Side-chain swaps in a minibinder against riboflavin biosynthesis intermediates N-glycosidase

The target was riboflavin biosynthesis intermediates N-glycosidase.

Target sequence: MSYDLMVFEPEAAPKNHDAFMGWYFTLTKWNDGPYDDPARTSARLHAWVREMQRTFPDMNSPEAEIHLKDDEGVLGDYTIGRQFIYAGFAWSKAVAAAGEAERLAKLHGVGLFDVSSDREEVWLPVNGTLELAHQKRARFFKRLSRLLRGR

Starting binder sequence: MTEVERFIRRYRLLFPDFSPDELLAAIIEAYDNPPDPDDLSGEQYIRYASLLKQYKKLQYLLAKE

Folding the sequences together gives this model.
């Protein structure tokens, strides 16, 4: 299975974590295609994906055949929505892909959701950096809440 | 090599534990028999959403022919 992440327009995303997850679940029904046209997304996300593809070329492009001969693990799977880019990478490239995705998210002022993390961490752009905005509740607090309410 | 075979070969790079036939079957299954999302763990949902995504991309690819 791929290492997945999503970048998104901060203004389009709900700020509350449960609402954000509802938005994510709606987006990932994939019912607002096509997803192969950068002109359908925002200028910031278009810039992000174009630069990301310099390091992790699009596996669905004609150029992908060249990389299948050299290092096919550098290819990325990009799904371009109106307010988000969902991207998948080989796990052997996950650290490099996450680092480049984060660098470009800071540069272009877009949000970042680490889809493959079970912590559901959502990062928002703040003054040229990314700050953790919200995440899944800690497992300890979830267990404690259950114990205090149930006997 | 057909366009479907090429698409599956490329996408298999992200799903190396599948054979090409297994991957195509999983993609079709995700569309034809969608699970109840409330029954899925986080990792199971990500896998399902990824397979469904590939089904939609394959539909668009074939519609261009």

All structures and binding outcomes here were predicted by computation, and none was measured in an assay.

Quick pass on L to S at position 14 with Y to I at position 60 of the starting binder, which served as the reference: the pair seemed to hurt predicted binding badly. Binder L14 had lain against target S2, M59, G88, F89 and A90, with backbone hydrogen bonds to M1 and S2, while binder Y60 had rested on target P34. The variant could not be placed reliably. Losing the leucine's nonpolar bulk was a plausible cause, but the two swaps could not be separated.

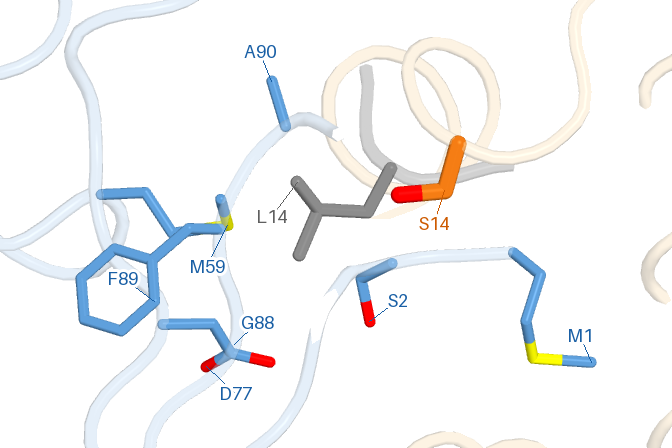
L to S at position 14 near target S2, M59 and F89, with the old side chain gray, the new one orange and target residues blue. These views use one predicted model apiece and draw its polar contacts as dashes; only those that persist from model to model count as bonds in the text.

The outcome of K to I at position 53 was a large predicted loss of binding. From the binder's third helix, K53 had touched target W30, T79 and Y86 and formed a salt bridge with D77. Isoleucine offers neither lysine's reach nor its charge, which probably explained why no convincing complex emerged.

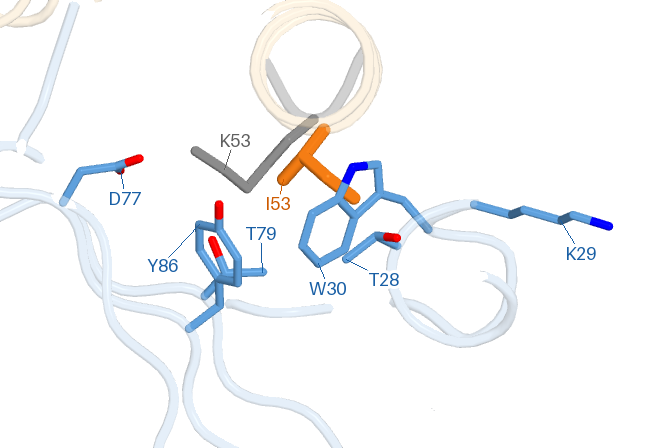
K to I at position 53, overlaid on the earlier pose, near target W30, D77 and T79.

Checked Q to K at position 54 in silico; it looked like a major downgrade. Binder Q54 had made no lasting contact with the target, yet the lysine variant had no dependable placement. The contacts did not explain this result.

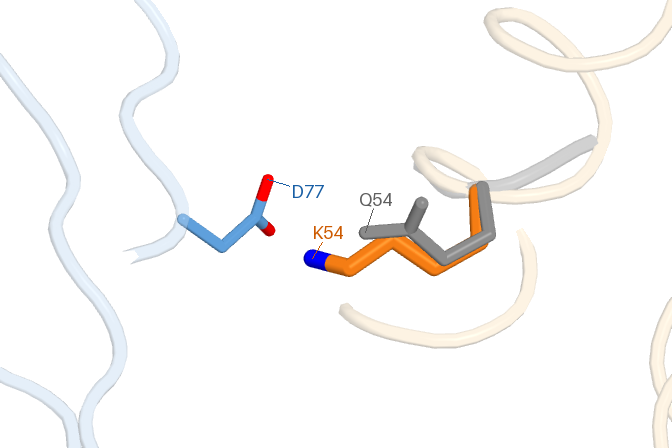
Q to K at position 54, overlaid on the earlier pose, near target D77.

When L to R at position 14 was introduced, binding was predicted to weaken sharply. The arginine, on the binder's first helix, hydrogen-bonded to the backbone of target L75 and G88 and still leaned on F89, but gave up the leucine's packing against S2, M59, G88 and A90. Binder K56 and K57 also lost hydrogen bonds to the target backbone. New polar contacts apparently could not replace a snug nonpolar fit.

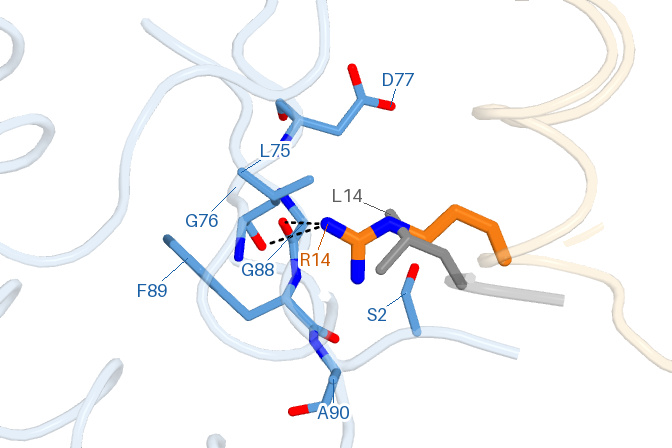
L to R at position 14, near target L75, G88 and F89.

With R to W at position 10, the complex was expected to form far less readily. Binder R10 had reached from the first helix to pair with target E65, lie against M59 and hydrogen-bond to the backbone of M59 and S61. The variant found no trustworthy binding position, perhaps because a rigid, uncharged ring could not reproduce that network.

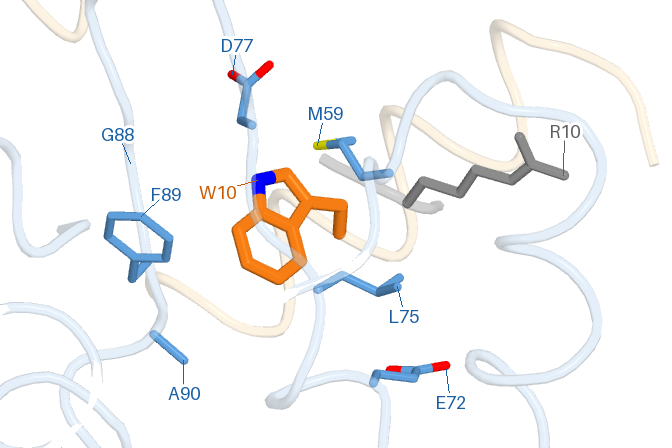
R to W at position 10, near target M59, E72 and L75.

Entry for the variant with Y to Q at position 11. Predicted verdict: improved binder. The tyrosine, on the first helix, had rested against target M59 and D77, whereas the glutamine hydrogen-bonded to target N60. Binder L14 lost its contact with target A90. A smaller, flexible amide may have suited this partly polar patch better than a ring. This variant became the reference.

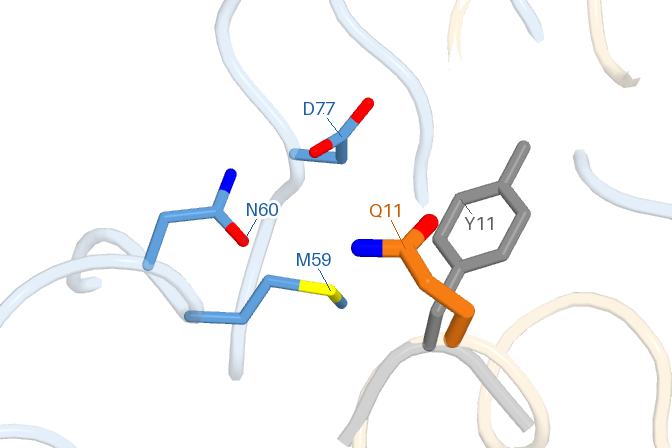
Y to Q at position 11, near target M59, N60 and D77.

Quick pass on K to I at position 53, now alongside binder Q11: it seemed to hurt predicted binding severely. The lysine had still bridged to target D77 and lain along W30, T79 and Y86, and without it the binder's placement was again uncertain.

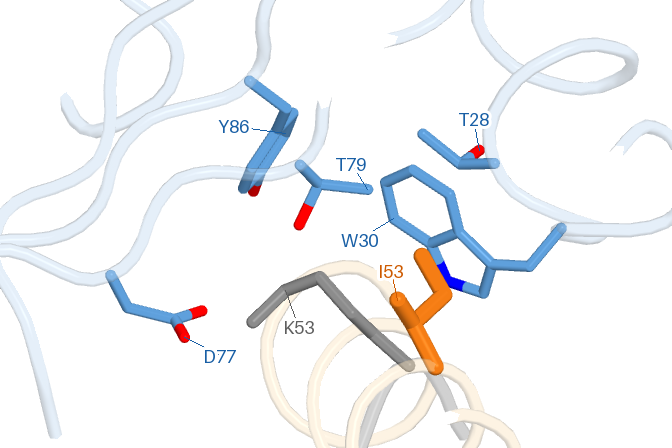
K to I at position 53, overlaid on the earlier pose, near target W30, D77 and Y86.

The outcome of R to K at position 6 was no real change in computed binding. In the reference, this first-helix arginine had formed a salt bridge with target E65, which the lysine only grazed. That bridge appeared dispensable, possibly because binder R10 also paired with target E65. The reference kept R6.

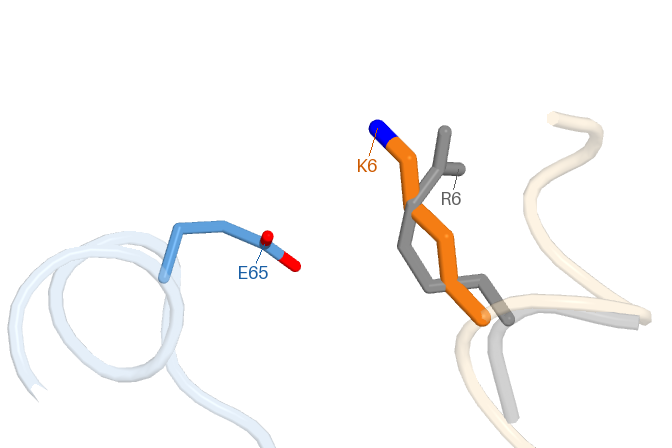
R to K at position 6, near target E65.

Checked Y to L at position 45 in silico; it looked like a steep downgrade. On the third helix, binder Y45 had nestled against target Y24 and F25 and hydrogen-bonded to T28 and the F25 backbone. Leucine kept only the packing against F25, suggesting that this target helix favored both the ring and its hydroxyl. New links from binder R9 to target E65 and from binder Q54 to target D77 did not compensate.

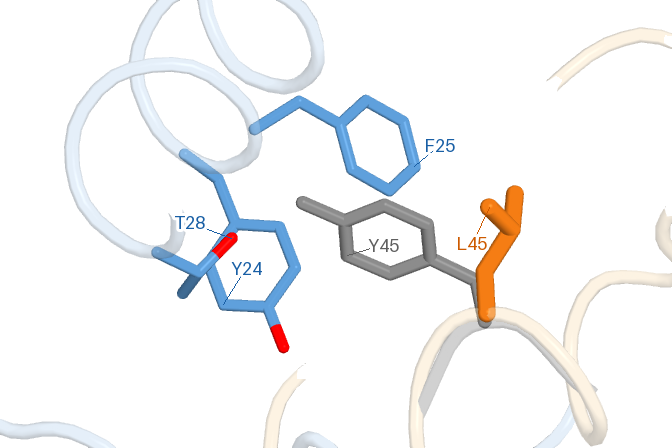
Y to L at position 45, near target Y24, F25 and T28.

When Q to E at position 44 was introduced, binding was predicted to stay about the same. Neither side chain at this third-helix position engaged the target consistently, which probably made the added charge tolerable. A salt bridge appeared between binder R9 and target E65 without evident benefit, and the swap was not kept.

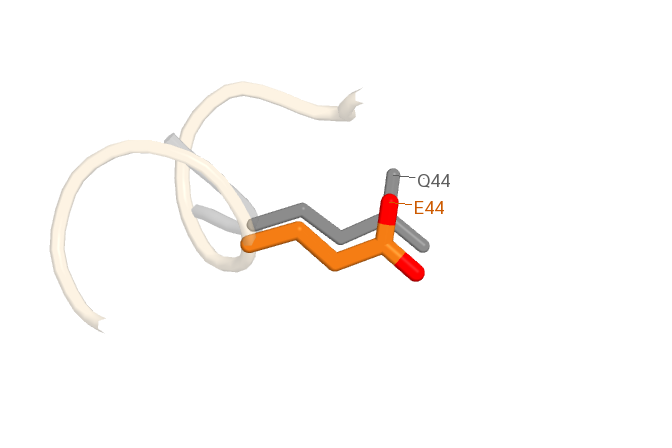
Q to E at position 44, with no target residue close enough to draw.

With R to N at position 10 and L to N at position 13, the complex was expected to form less readily. Binder N10 held on to target M59 and touched L75, but lacked the arginine's links to E65 and S61. Binder N13 stayed against target E72 and added a hydrogen bond to its backbone, while binder Q11 lost its bond to target N60. The missing salt bridge was a likely cost, though neither swap was tested alone.

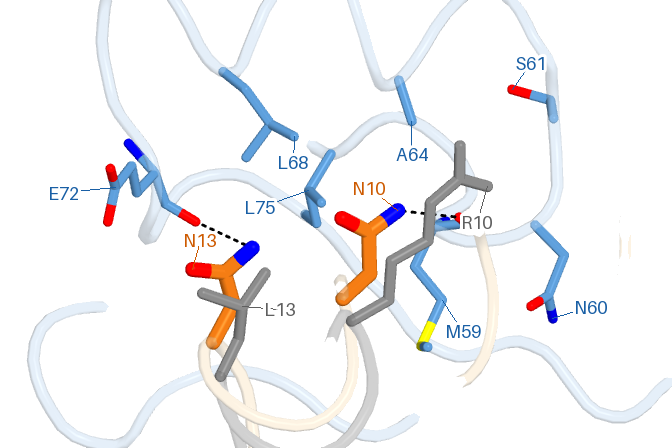
R to N at position 10 and L to N at position 13, near target M59, S61, E72 and L75.

Entry for the variant with L to N at position 14 and K to E at position 53. Predicted verdict: greatly impaired binder. No reliable arrangement of the complex was found. Asparagine put a polar group where leucine had met target M59 and F89, and glutamate put a negative charge where lysine had paired with target D77. Either could have been enough.

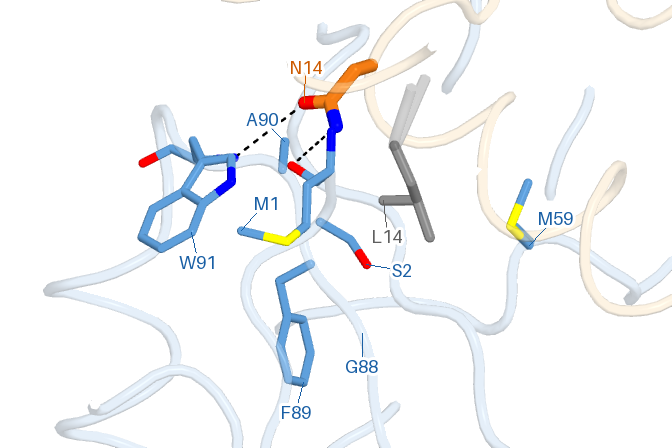
L to N at position 14, near target S2, M59 and F89.

Quick pass on R to I at position 9: it seemed neutral for predicted binding. This first-helix arginine had only brushed target E65 and L68, and isoleucine made no persistent contact, so there was probably little to lose. The reference stayed unchanged.

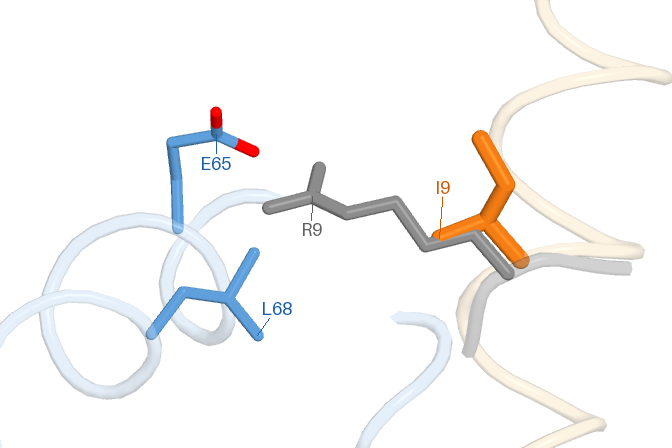
R to I at position 9, near target E65 and L68.

The outcome of L to T at position 13 with A to N at position 49 was a large loss of modelled binding. Threonine touched target E72 as leucine had. On the third helix, binder N49 kept alanine's backbone hydrogen bond to target W30, added another bond to it and pressed against T28 and W30, while binder L52 lost touch with target K29. Crowding at position 49 was conceivable, but the mostly gained contacts did not explain the loss or show which swap caused it.

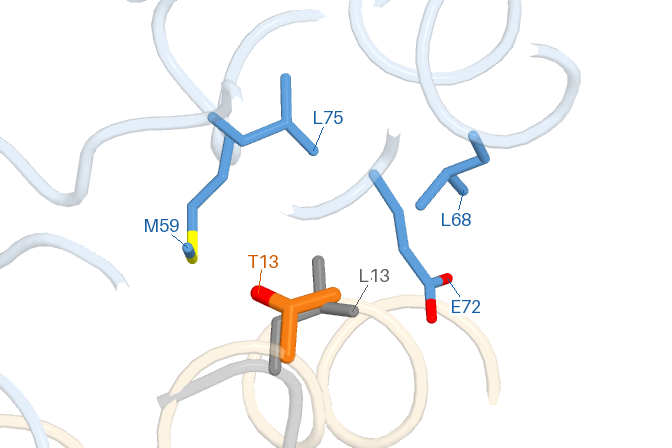
L to T at position 13, near target L68, E72 and L75.

Checked L to I at position 13 with S to D at position 50 in silico; it looked like an upgrade. Isoleucine preserved the contact with target E72. On the third helix, binder S50 had hydrogen-bonded to target D4, whereas the aspartate bonded to target S2 and Y86, despite the like charge of D4 nearby. Binder L14 regained target A90 and binder F15 met target S2, although binder Q11 let go of target N60. The new bonds may have outweighed the repulsion, but neither swap could be credited alone. Both were carried into the reference.

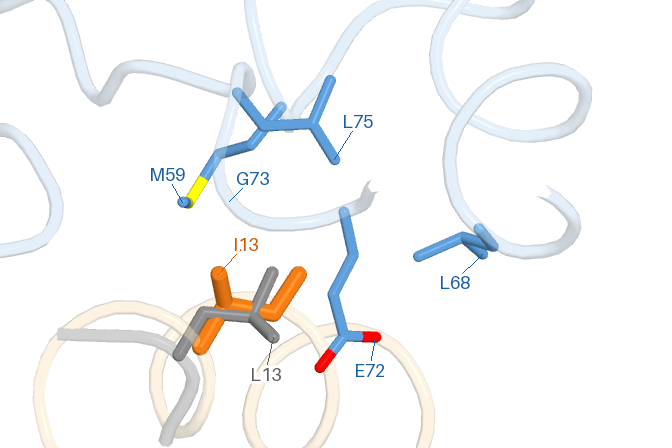
L to I at position 13, near target L68, E72 and G73.

When K to I at position 53 was introduced into this reference, binding was predicted to weaken greatly. The lysine had retained its salt bridge to target D77 and its contacts with W30 and T79. The variant had no credible docked position, so the accumulated swaps had apparently not made these interactions expendable.

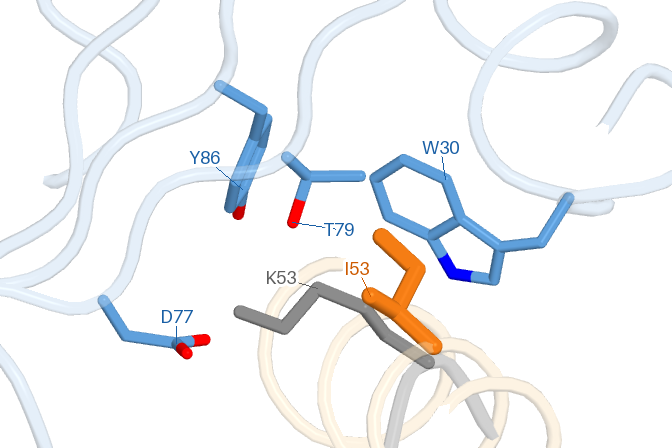
K to I at position 53, overlaid on the earlier pose, near target W30, D77, T79 and Y86.

The best design overall carried Y to Q at position 11, L to I at position 13 and S to D at position 50. Its predicted binding was far better than that of the starting binder, and its interface was modelled with confidence.

Final binder sequence: MTEVERFIRRQRILFPDFSPDELLAAIIEAYDNPPDPDDLSGEQYIRYADLLKQYKKLQYLLAKE

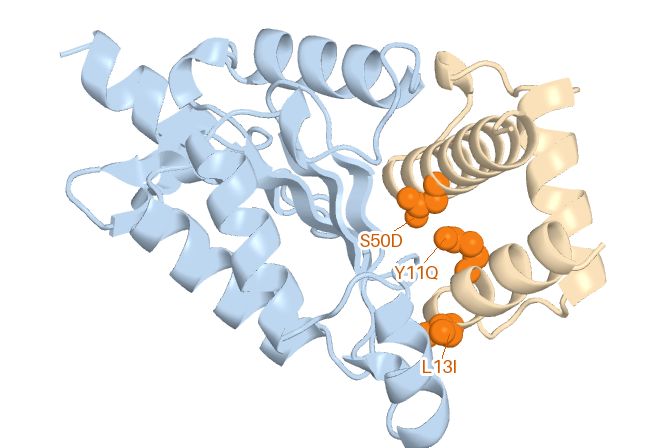
The whole final complex, with the target pale blue, the binder pale orange and side chains that differ from the start as orange spheres.

On the binder's first helix, the predictions favored arginine at 10 for target E65 and the M59 backbone, and a nonpolar leucine at 14 against target M59 and G88 to A90. They preferred glutamine to tyrosine at 11, where it finally hydrogen-bonded to target D77. On the third helix, they favored tyrosine at 45 for target Y24, F25 and T28, and a long, positive lysine at 53 for target W30, T79 and D77. Isoleucine at 13 and aspartate at 50 were favored as a pair. Binder K56, K57 and K64 also made polar contacts but were never varied, while the swaps tried at 6, 9 and 44 mattered little.

The predictions disfavored tryptophan at binder position 10, arginine at 14, leucine at 45, isoleucine at 53 and, for unclear reasons, lysine at 54. Asparagine at 10 or 49, small polar residues at 13 or 14, glutamate at 53 and isoleucine at 60 were disfavored only as parts of double swaps. Extra hydrogen bonds did not by themselves signal better predicted binding, especially where existing packing or an established salt bridge was lost.